# Designing an antibody Fv against a colicin/pyocin immunity protein

The target is a colicin/pyocin immunity protein from Actinomycetes.

Target sequence: MSERERLIEIVQRLMDGDYSSEEEVDSLVAEFQGGVLDPAATELIFWSTDHFDHEPTAAEVVDRALSYSPIEL

Starting binder, with VH and VL each numbered sequentially: VH: EVQLVESGGGLVKPGGSLKLSCAASGFTKISGFMSWVRQSPEKRLEWVATINLVLSEIYYPDSVKGRFTISRDNAKNTLYLQMSSLRSDDTAIYYCTREIKVTVPTDYWGQGTILTVSS VL: DIVVTQSPKFMSTSAGDRVSITCKARQDVRTSINWYQQKPGQSPKLLIYRASNRYTGVPDRFTGSGSGTDFTLTISSVQSEDVADYFCQQYTKDSWTFGAGTKLELK

Here is the predicted structure of the unmutated complex.
Amino acid sequence: MSERERLIEIVQRLMDGDYSSEEEVDSLVAEFQGGVLDPAATELIFWSTDHFDHEPTAAEVVDRALSYSPIEL
Amino acid sequence: EVQLVESGGGLVKPGGSLKLSCAASGFTKISGFMSWVRQSPEKRLEWVATINLVLSEIYYPDSVKGRFTISRDNAKNTLYLQMSSLRSDDTAIYYCTREIKVTVPTDYWGQGTILTVSS
Amino acid sequence: DIVVTQSPKFMSTSAGDRVSITCKARQDVRTSINWYQQKPGQSPKLLIYRASNRYTGVPDRFTGSGSGTDFTLTISSVQSEDVADYFCQQYTKDSWTFGAGTKLELK
């Protein structure tokens, strides 16, 4: 499974609430945040209305998070 | 069955304090946000506190910041609203709300509990 | 907080009529507008989220539109069960604000 595919799976689970404990959700969040450079990547999930004009898919969230650039070139 | 039940409302004098409870049942997942939203006698709706259950982030509007505290007891699946320095304009029905899917906000509402602040 | 202004405050109409309720945000909120219906003695119910997405079980006659600052809830053919108060709500990380409401009555 590619890193992108894994991140999409994680984001989909977070979007769906597909976890059963605080330990599981903390692990999913940590893995997602650790896989992307955007320090506010979780906002793409929990405050998606601030970032998308439509209800995003998990893939759109991940691709937005992976395209983050802390320094404009 | 998904259910939110508020309790703890009552009559309080100005300057007083009161703690509201919201018992959540039928939720099999730890998800999204839980909030307190109030409705005045004039039917005005106002958000007063929110907690992100995933990130444990807490948000308040300026109107209640410093006077209201949202908290939760994970073991009891219960949300609380501790209110202090109550004023007559805090008189309202207080609703507990929750979302299961983070992309569909505020899709579950309780029936509300009534707070009256009066001399 | 992002102020939203809702109009009209009251609307009296006949069954079968098309009605529109507007919600204006003081600043660009993209599509972060929800619409709620509240019947007497009930808590609010979600009708529309993200400006235009109909919530589960909401009849097709309810349509949300708009983006940016101007938003509209349209009821294409008012039914007697649509007699209620309607509220728009702006939703962002920093602000959750409701419009003042619109009371819809028949005749």

All structures and binding outcomes here come from computation, not measurement.

## Step 1

VH Ser31 and Gly32 only graze target Tyr19, and VH Ile100 has no steady contact. What is your call on VH Ser31Gly, Gly32Ser and Ile100Val: keep, cut or indifferent?

Prediction: Keep; computed binding improves, and this becomes the current lead. The VH Gly31 backbone hydrogen-bonds to target Tyr19. VH Val102 gains a backbone bond with target Met15, and VH Lys29 trades its bond to target Asp16 for a salt bridge with Asp18. Glycine may let the loop settle closer, though no single change can take the credit.

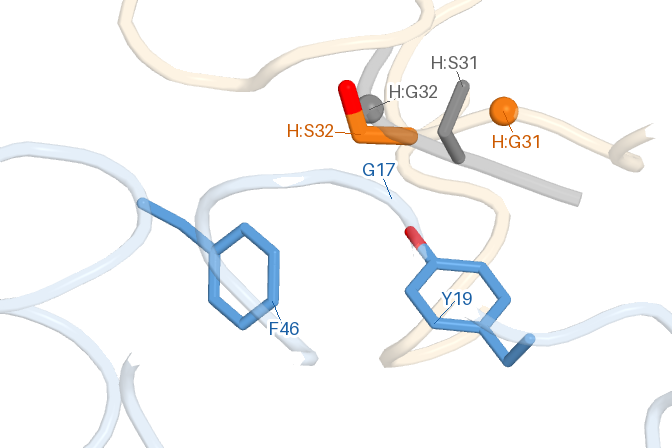
VH Gly32Ser and Ser31Gly near target Gly17, Tyr19 and Phe46, with old side chains gray, new ones orange and target residues blue. Each close-up shows one of several predicted models, with close polar atoms joined by dashes; the text counts only contacts that most of the models share.

## Step 2

VH Leu55 rests against target Thr42 and Phe46, while VL Thr92 brushes target Trp47 and Asp50. Is binding lower or higher after VH Leu55Arg and VL Thr92Ile?

Prediction: Far lower in the model, so the lead stays. No reliable pose emerges, leaving the new contacts unknown. Charged arginine plausibly suits this largely nonpolar patch poorly.

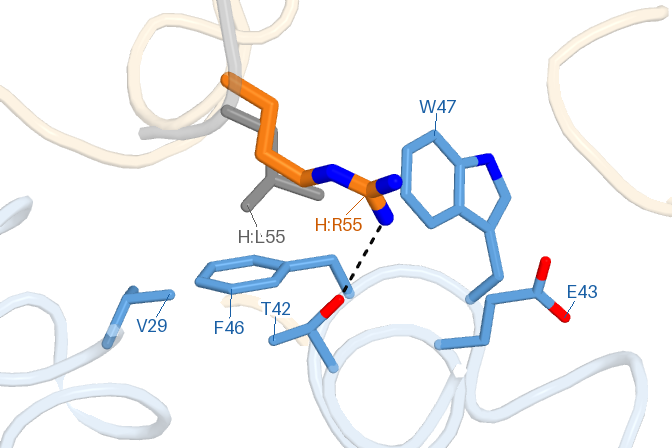
VH Leu55Arg beside target Val29, Thr42 and Phe46.

## Step 3

VH Leu55 lies on target Thr42 and Phe46, and VH Lys101 on target Asp16. Would you expect VH Leu55Tyr and Lys101Tyr to destabilise the complex?

Prediction: Yes, it is predicted to be greatly destabilised, and both changes are dropped. The binder cannot be placed with confidence. Tyrosine may be too bulky at VH 55, and losing a positive charge beside an aspartate could also hurt.

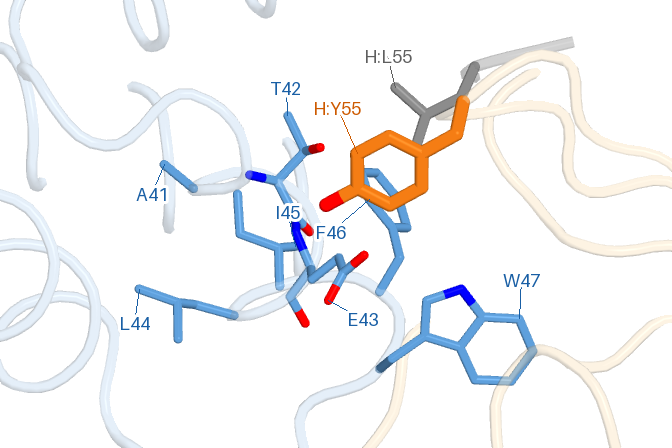
VH Leu55Tyr laid onto the earlier design's pose, near target Thr42, Phe46 and Trp47.

## Step 4

VH Ser32 grazes target Tyr19 and Phe46, VH Thr103 hydrogen-bonds to target Glu55, and VL Trp96 leans on target Trp47. Do VH Ser32Gly, VH Thr103Ser and VL Trp96Arg tend to improve or spoil binding?

Prediction: They spoil modelled binding, and the lead is unchanged. VH Ser103 and VL Arg96 keep their predecessors' contacts, but VH Gly32 no longer reaches target Phe46, and VH Val54 leaves target Tyr19. A second consecutive glycine may loosen CDR-H1.

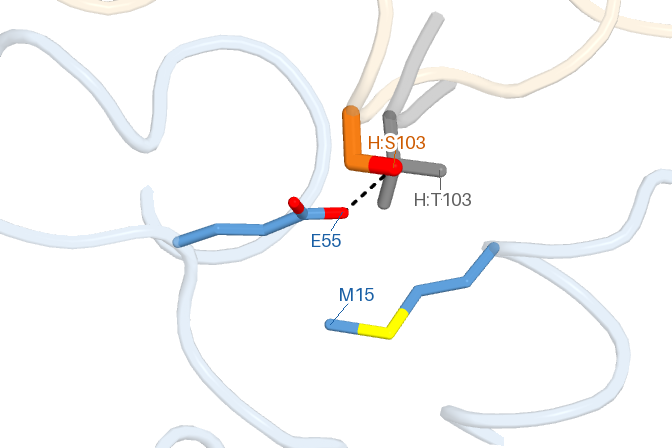
VH Thr103Ser with target Met15 and Glu55.

## Step 5

VH Tyr59 and VL Lys93 both touch target Trp47. The lysine also forms a salt bridge with target Glu43 and bonds through its backbone to target Asp50. Evaluate VH Tyr59Trp with VL Lys93Leu: better binder, worse or equivalent?

Prediction: A far worse predicted binder, which is discarded. There is no dependable pose to inspect. Leucine cannot form the salt bridge, however, and the larger tryptophan may crowd target Trp47.

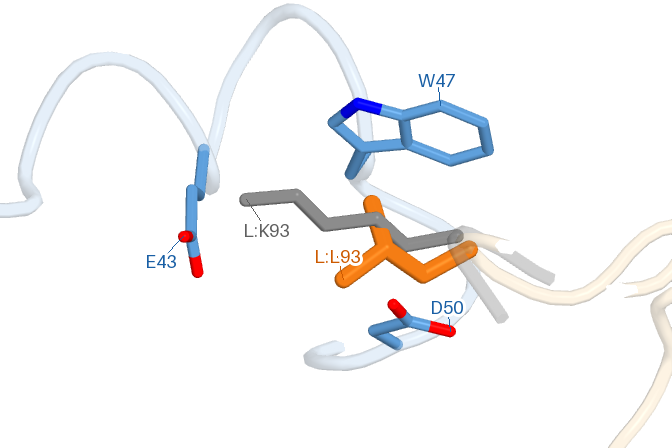
VL Lys93Leu among target Glu43, Trp47 and Asp50.

## Step 6

VH Ile58, in CDR-H2, makes no lasting contact, while VL Tyr91, in CDR-L3, presses on target Thr49. Is VH Ile58Thr with VL Tyr91Asn a gain or a loss?

Prediction: A gain in expected binding, and the new lead. VL Asn91 only skims target Thr49, but VH Ile30 gains a backbone bond with target Tyr19, and VL Lys93 packs against target Glu43. The benefit may come indirectly, from a small shift in fit.

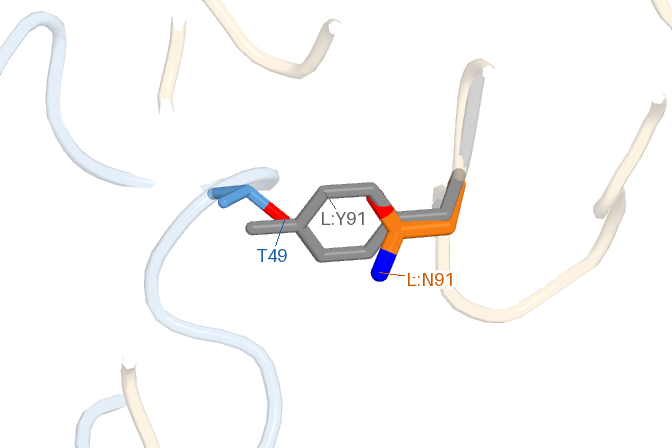
VL Tyr91Asn next to target Thr49.

## Step 7

VH Glu99 and Thr106, in CDR-H3, have no steady target partners, and VL Trp96 sits against target Trp47. Keep, cut or indifferent: VH Glu99Asn, VH Thr106Ser and VL Trp96Arg?

Prediction: Keep; predicted binding improves, and all three join the lead. VL Arg96 touches target Trp47 lightly, and the VL Asn91 backbone now bonds to target Thr49. Removing a negative charge may help against this acidic target. VL Arg96 also appears in the losing step 4, so its own contribution is unclear.

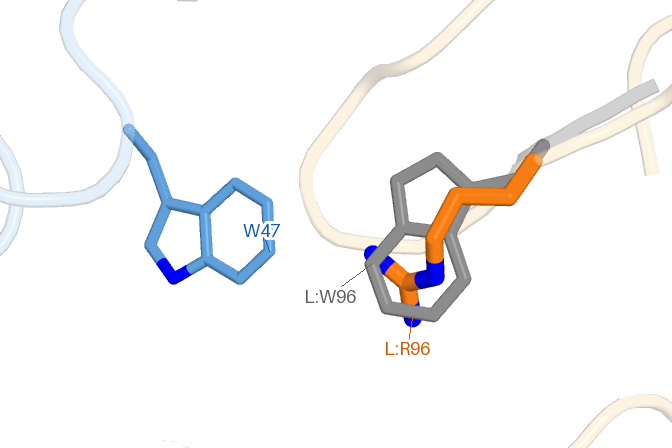
VL Trp96Arg next to target Trp47.

## Step 8

VH Gly31 bonds through its backbone to target Tyr19. VH Val102 shares a backbone bond with target Met15 and packs against Met15 and Phe46. Is binding lower or higher after VH Gly31Ser and Val102Thr?

Prediction: Neither; computed binding is essentially the same, so the lead stands. VH Thr102 keeps valine's contacts and adds a hydrogen bond to the target Ile45 backbone. Meanwhile CDR-H1 loses both backbone bonds to target Tyr19 and its salt bridge with Asp18. Gains and losses may cancel.

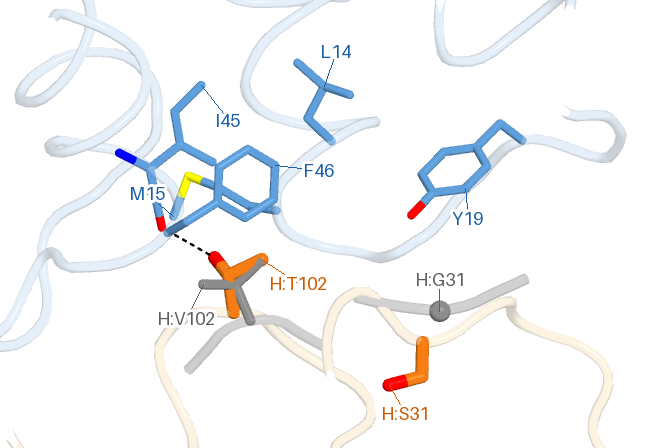
VH Val102Thr and Gly31Ser with target Met15, Tyr19, Ile45 and Phe46.

## Step 9

VH Ile30 lies along target Tyr19, Ser20 and Ser21. VH Leu55 covers target Val29, Thr42 and Phe46, and VH Thr103 bonds to target Glu55. Would VH Ile30Leu, Leu55Ile and Thr103His destabilise the complex?

Prediction: No, modelled stability stays about the same, and none is adopted. VH Leu30 retains only packing against target Tyr19, and VH Ile55 loses target Thr42. VH His103 hydrogen-bonds to target Ser48 instead and touches Met15, Glu55 and Pro56, perhaps offsetting those losses.

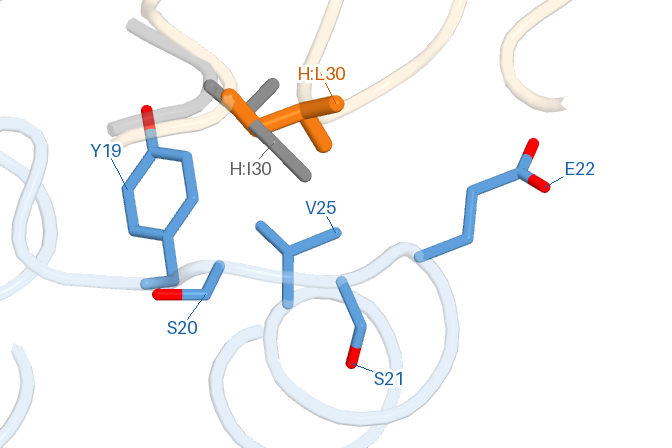
VH Ile30Leu along target Tyr19, Ser20 and Ser21.

## Step 10

VH Val102 contacts target Met15 and Phe46, VL Ser32 meets target Thr49, and VL Lys93 pairs with target Glu43. Do VH Val102Ile, VL Ser32Arg and VL Lys93Glu improve or spoil binding?

Prediction: They are expected to spoil it and are left out. VH Ile102 adds contact with target Ile45, and VL Arg32 forms a salt bridge with target Asp50. But VL Glu93 puts negative charge near target Glu43 and Asp50, and VL Arg50 loses a bond to target Ser48. Repulsion probably outweighs the additions.

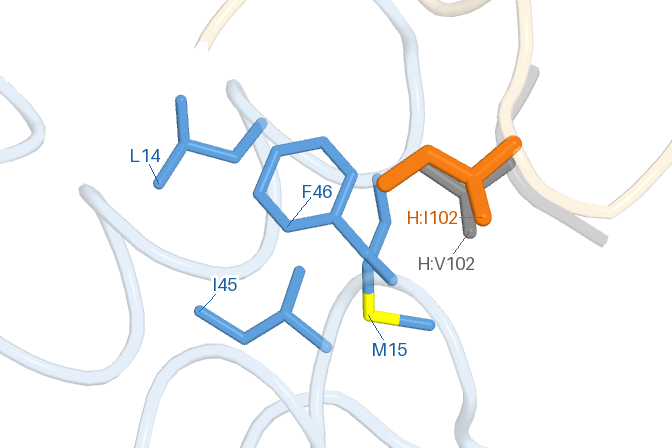
VH Val102Ile with target Met15, Ile45 and Phe46.

## Step 11

VH Asn52 just reaches target Phe46, and the VH Thr103 side chain lies against target Glu55, with which it is hydrogen-bonded. Evaluate VH Asn52Arg with Thr103Val: better, worse or equivalent?

Prediction: A much worse binder by computation, so the lead holds. VH Val103 still touches target Glu55 but has no hydroxyl to bond with it. VH Arg52 moves onto target Phe46 while VH Leu55 loses that contact. Either the missing bond or the displaced leucine could be responsible.

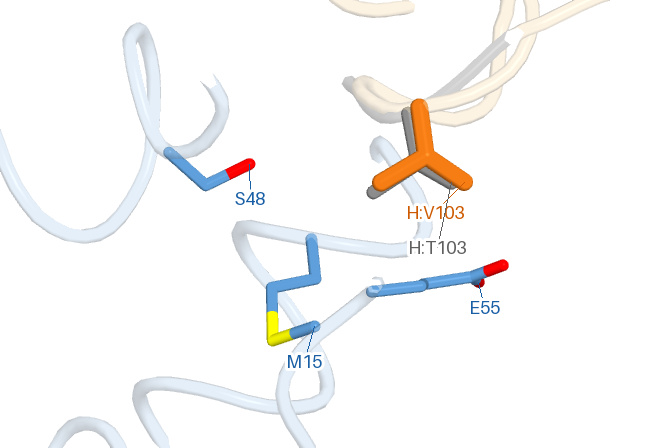
VH Thr103Val with target Met15, Ser48 and Glu55.

## Step 12

VH Tyr59 rests on target Trp47, and VH Thr103 bonds to target Glu55. In your view, is VH Tyr59Leu with Thr103Ser a gain or a loss?

Prediction: A predicted gain, and this becomes the current lead. VH Leu59 still meets target Trp47, and VH Ser103 preserves the hydrogen bond to target Glu55. The contacts are unchanged, so they do not explain the improvement.

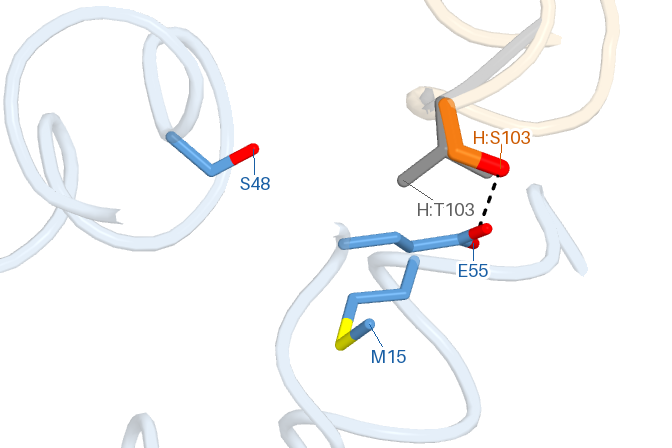
VH Thr103Ser with target Met15, Ser48 and Glu55.

## Step 13

VH Thr28 grazes target Ser20, VH Gly31 bonds to target Tyr19, and VL Arg96 now packs against target Trp47. What is your call on VH Thr28Asn, VH Gly31Ala and VL Arg96Leu: keep, cut or indifferent?

Prediction: Cut; modelled binding worsens sharply. The VH Asn28 backbone bonds to target Ser20, but neither VH Ala31 nor VL Leu96 holds a steady contact. Loosening the grip on two aromatic residues at once probably costs more than the new contacts return.

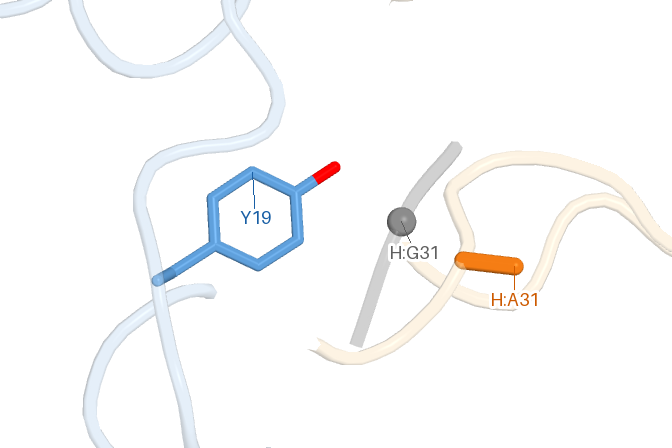
VH Gly31Ala beside target Tyr19.

## Step 14

VH Ser32 lightly contacts target Leu14, Gly17 and Tyr19, and VH Leu59 lies on target Trp47. Is binding lower or higher after VH Ser32Gly and Leu59Tyr?

Prediction: Lower, as computed, so neither is kept. VH Tyr59 still touches target Trp47, but VH Gly32 grazes only target Tyr19, and VH Gly31 loses its bond to that residue. Together with step 4, this suggests that serine supports the loop's shape, although it is never changed alone.

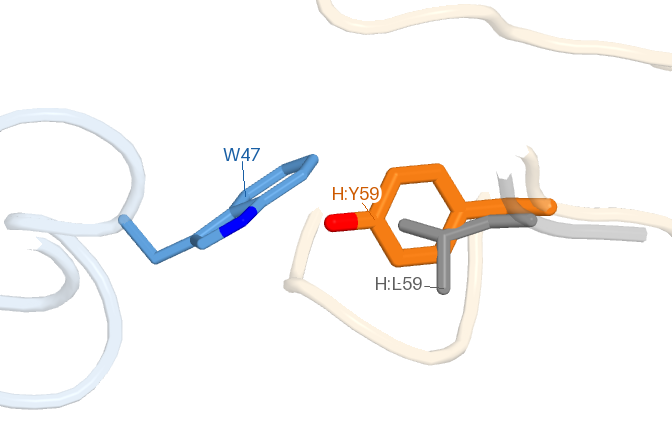
VH Leu59Tyr beside target Trp47.

## Step 15

VH Ile30 spans target Tyr19 to Ser21, VH Leu55 covers target Val29, Thr42 and Phe46, and VL Arg96 meets target Trp47. Would you expect VH Ile30Leu, VH Leu55Val and VL Arg96Tyr to destabilise the complex?

Prediction: Yes, it is predicted to be less stable, and the lead remains. VL Tyr96 keeps contact with target Trp47. VH Leu30 holds target Tyr19 but loses both serines, and VH Val55 scarcely reaches target Thr42 and Phe46. Reduced packing is the likely cost.

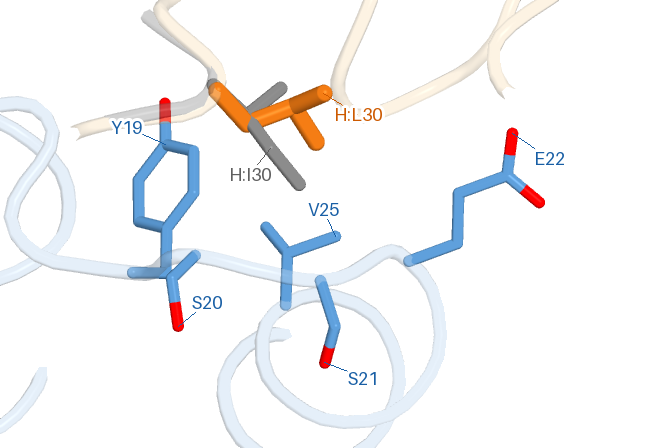
VH Ile30Leu near target Tyr19, Ser20 and Ser21.

## The final design and what the target wants

The best design is the lead from step 12, predicted to bind far better than the start, with a confidently modelled interface. It carries VH Ser31Gly, Gly32Ser, Ile58Thr, Tyr59Leu, Glu99Asn, Ile100Val, Thr103Ser and Thr106Ser, plus VL Tyr91Asn and Trp96Arg.

Final sequence: VH: EVQLVESGGGLVKPGGSLKLSCAASGFTKIGSFMSWVRQSPEKRLEWVATINLVLSETLYPDSVKGRFTISRDNAKNTLYLQMSSLRSDDTAIYYCTRNVKVSVPSDYWGQGTILTVSS VL: DIVVTQSPKFMSTSAGDRVSITCKARQDVRTSINWYQQKPGQSPKLLIYRASNRYTGVPDRFTGSGSGTDFTLTISSVQSEDVADYFCQQNTKDSRTFGAGTKLELK

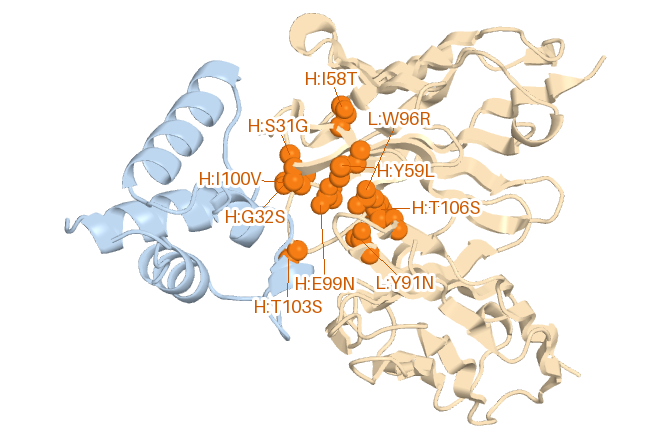
The final complex, with the target pale blue, the binder pale orange and side chains that differ from the start as orange spheres.

Because the changes come in groups, preferences at single positions are inferences. Around target Tyr19, the predictions favor VH Ile30, Gly31 and Ser32, a loop that makes two backbone hydrogen bonds. On target Phe46 and Trp47, they favor medium-sized nonpolar side chains, with leucine at VH 55 and 59 alongside VH Phe33 and Val54. VH 102 suits valine or perhaps threonine against target Met15, and VH 103 suits a hydrogen-bonding residue such as serine beside target Glu55.

The predictions also favor positive charge facing the target's acids: VH Lys29 at Asp18, VL Arg30 at Asp53 and VL Lys93 at Glu43. VL Arg50 adds hydrogen bonds to the target backbone.

They argue against arginine, tyrosine or valine at VH 55, alanine at VH 31, glycine at VH 32, and replacing VL Lys93. The pairing of VH Arg52 with Val103 is also best avoided.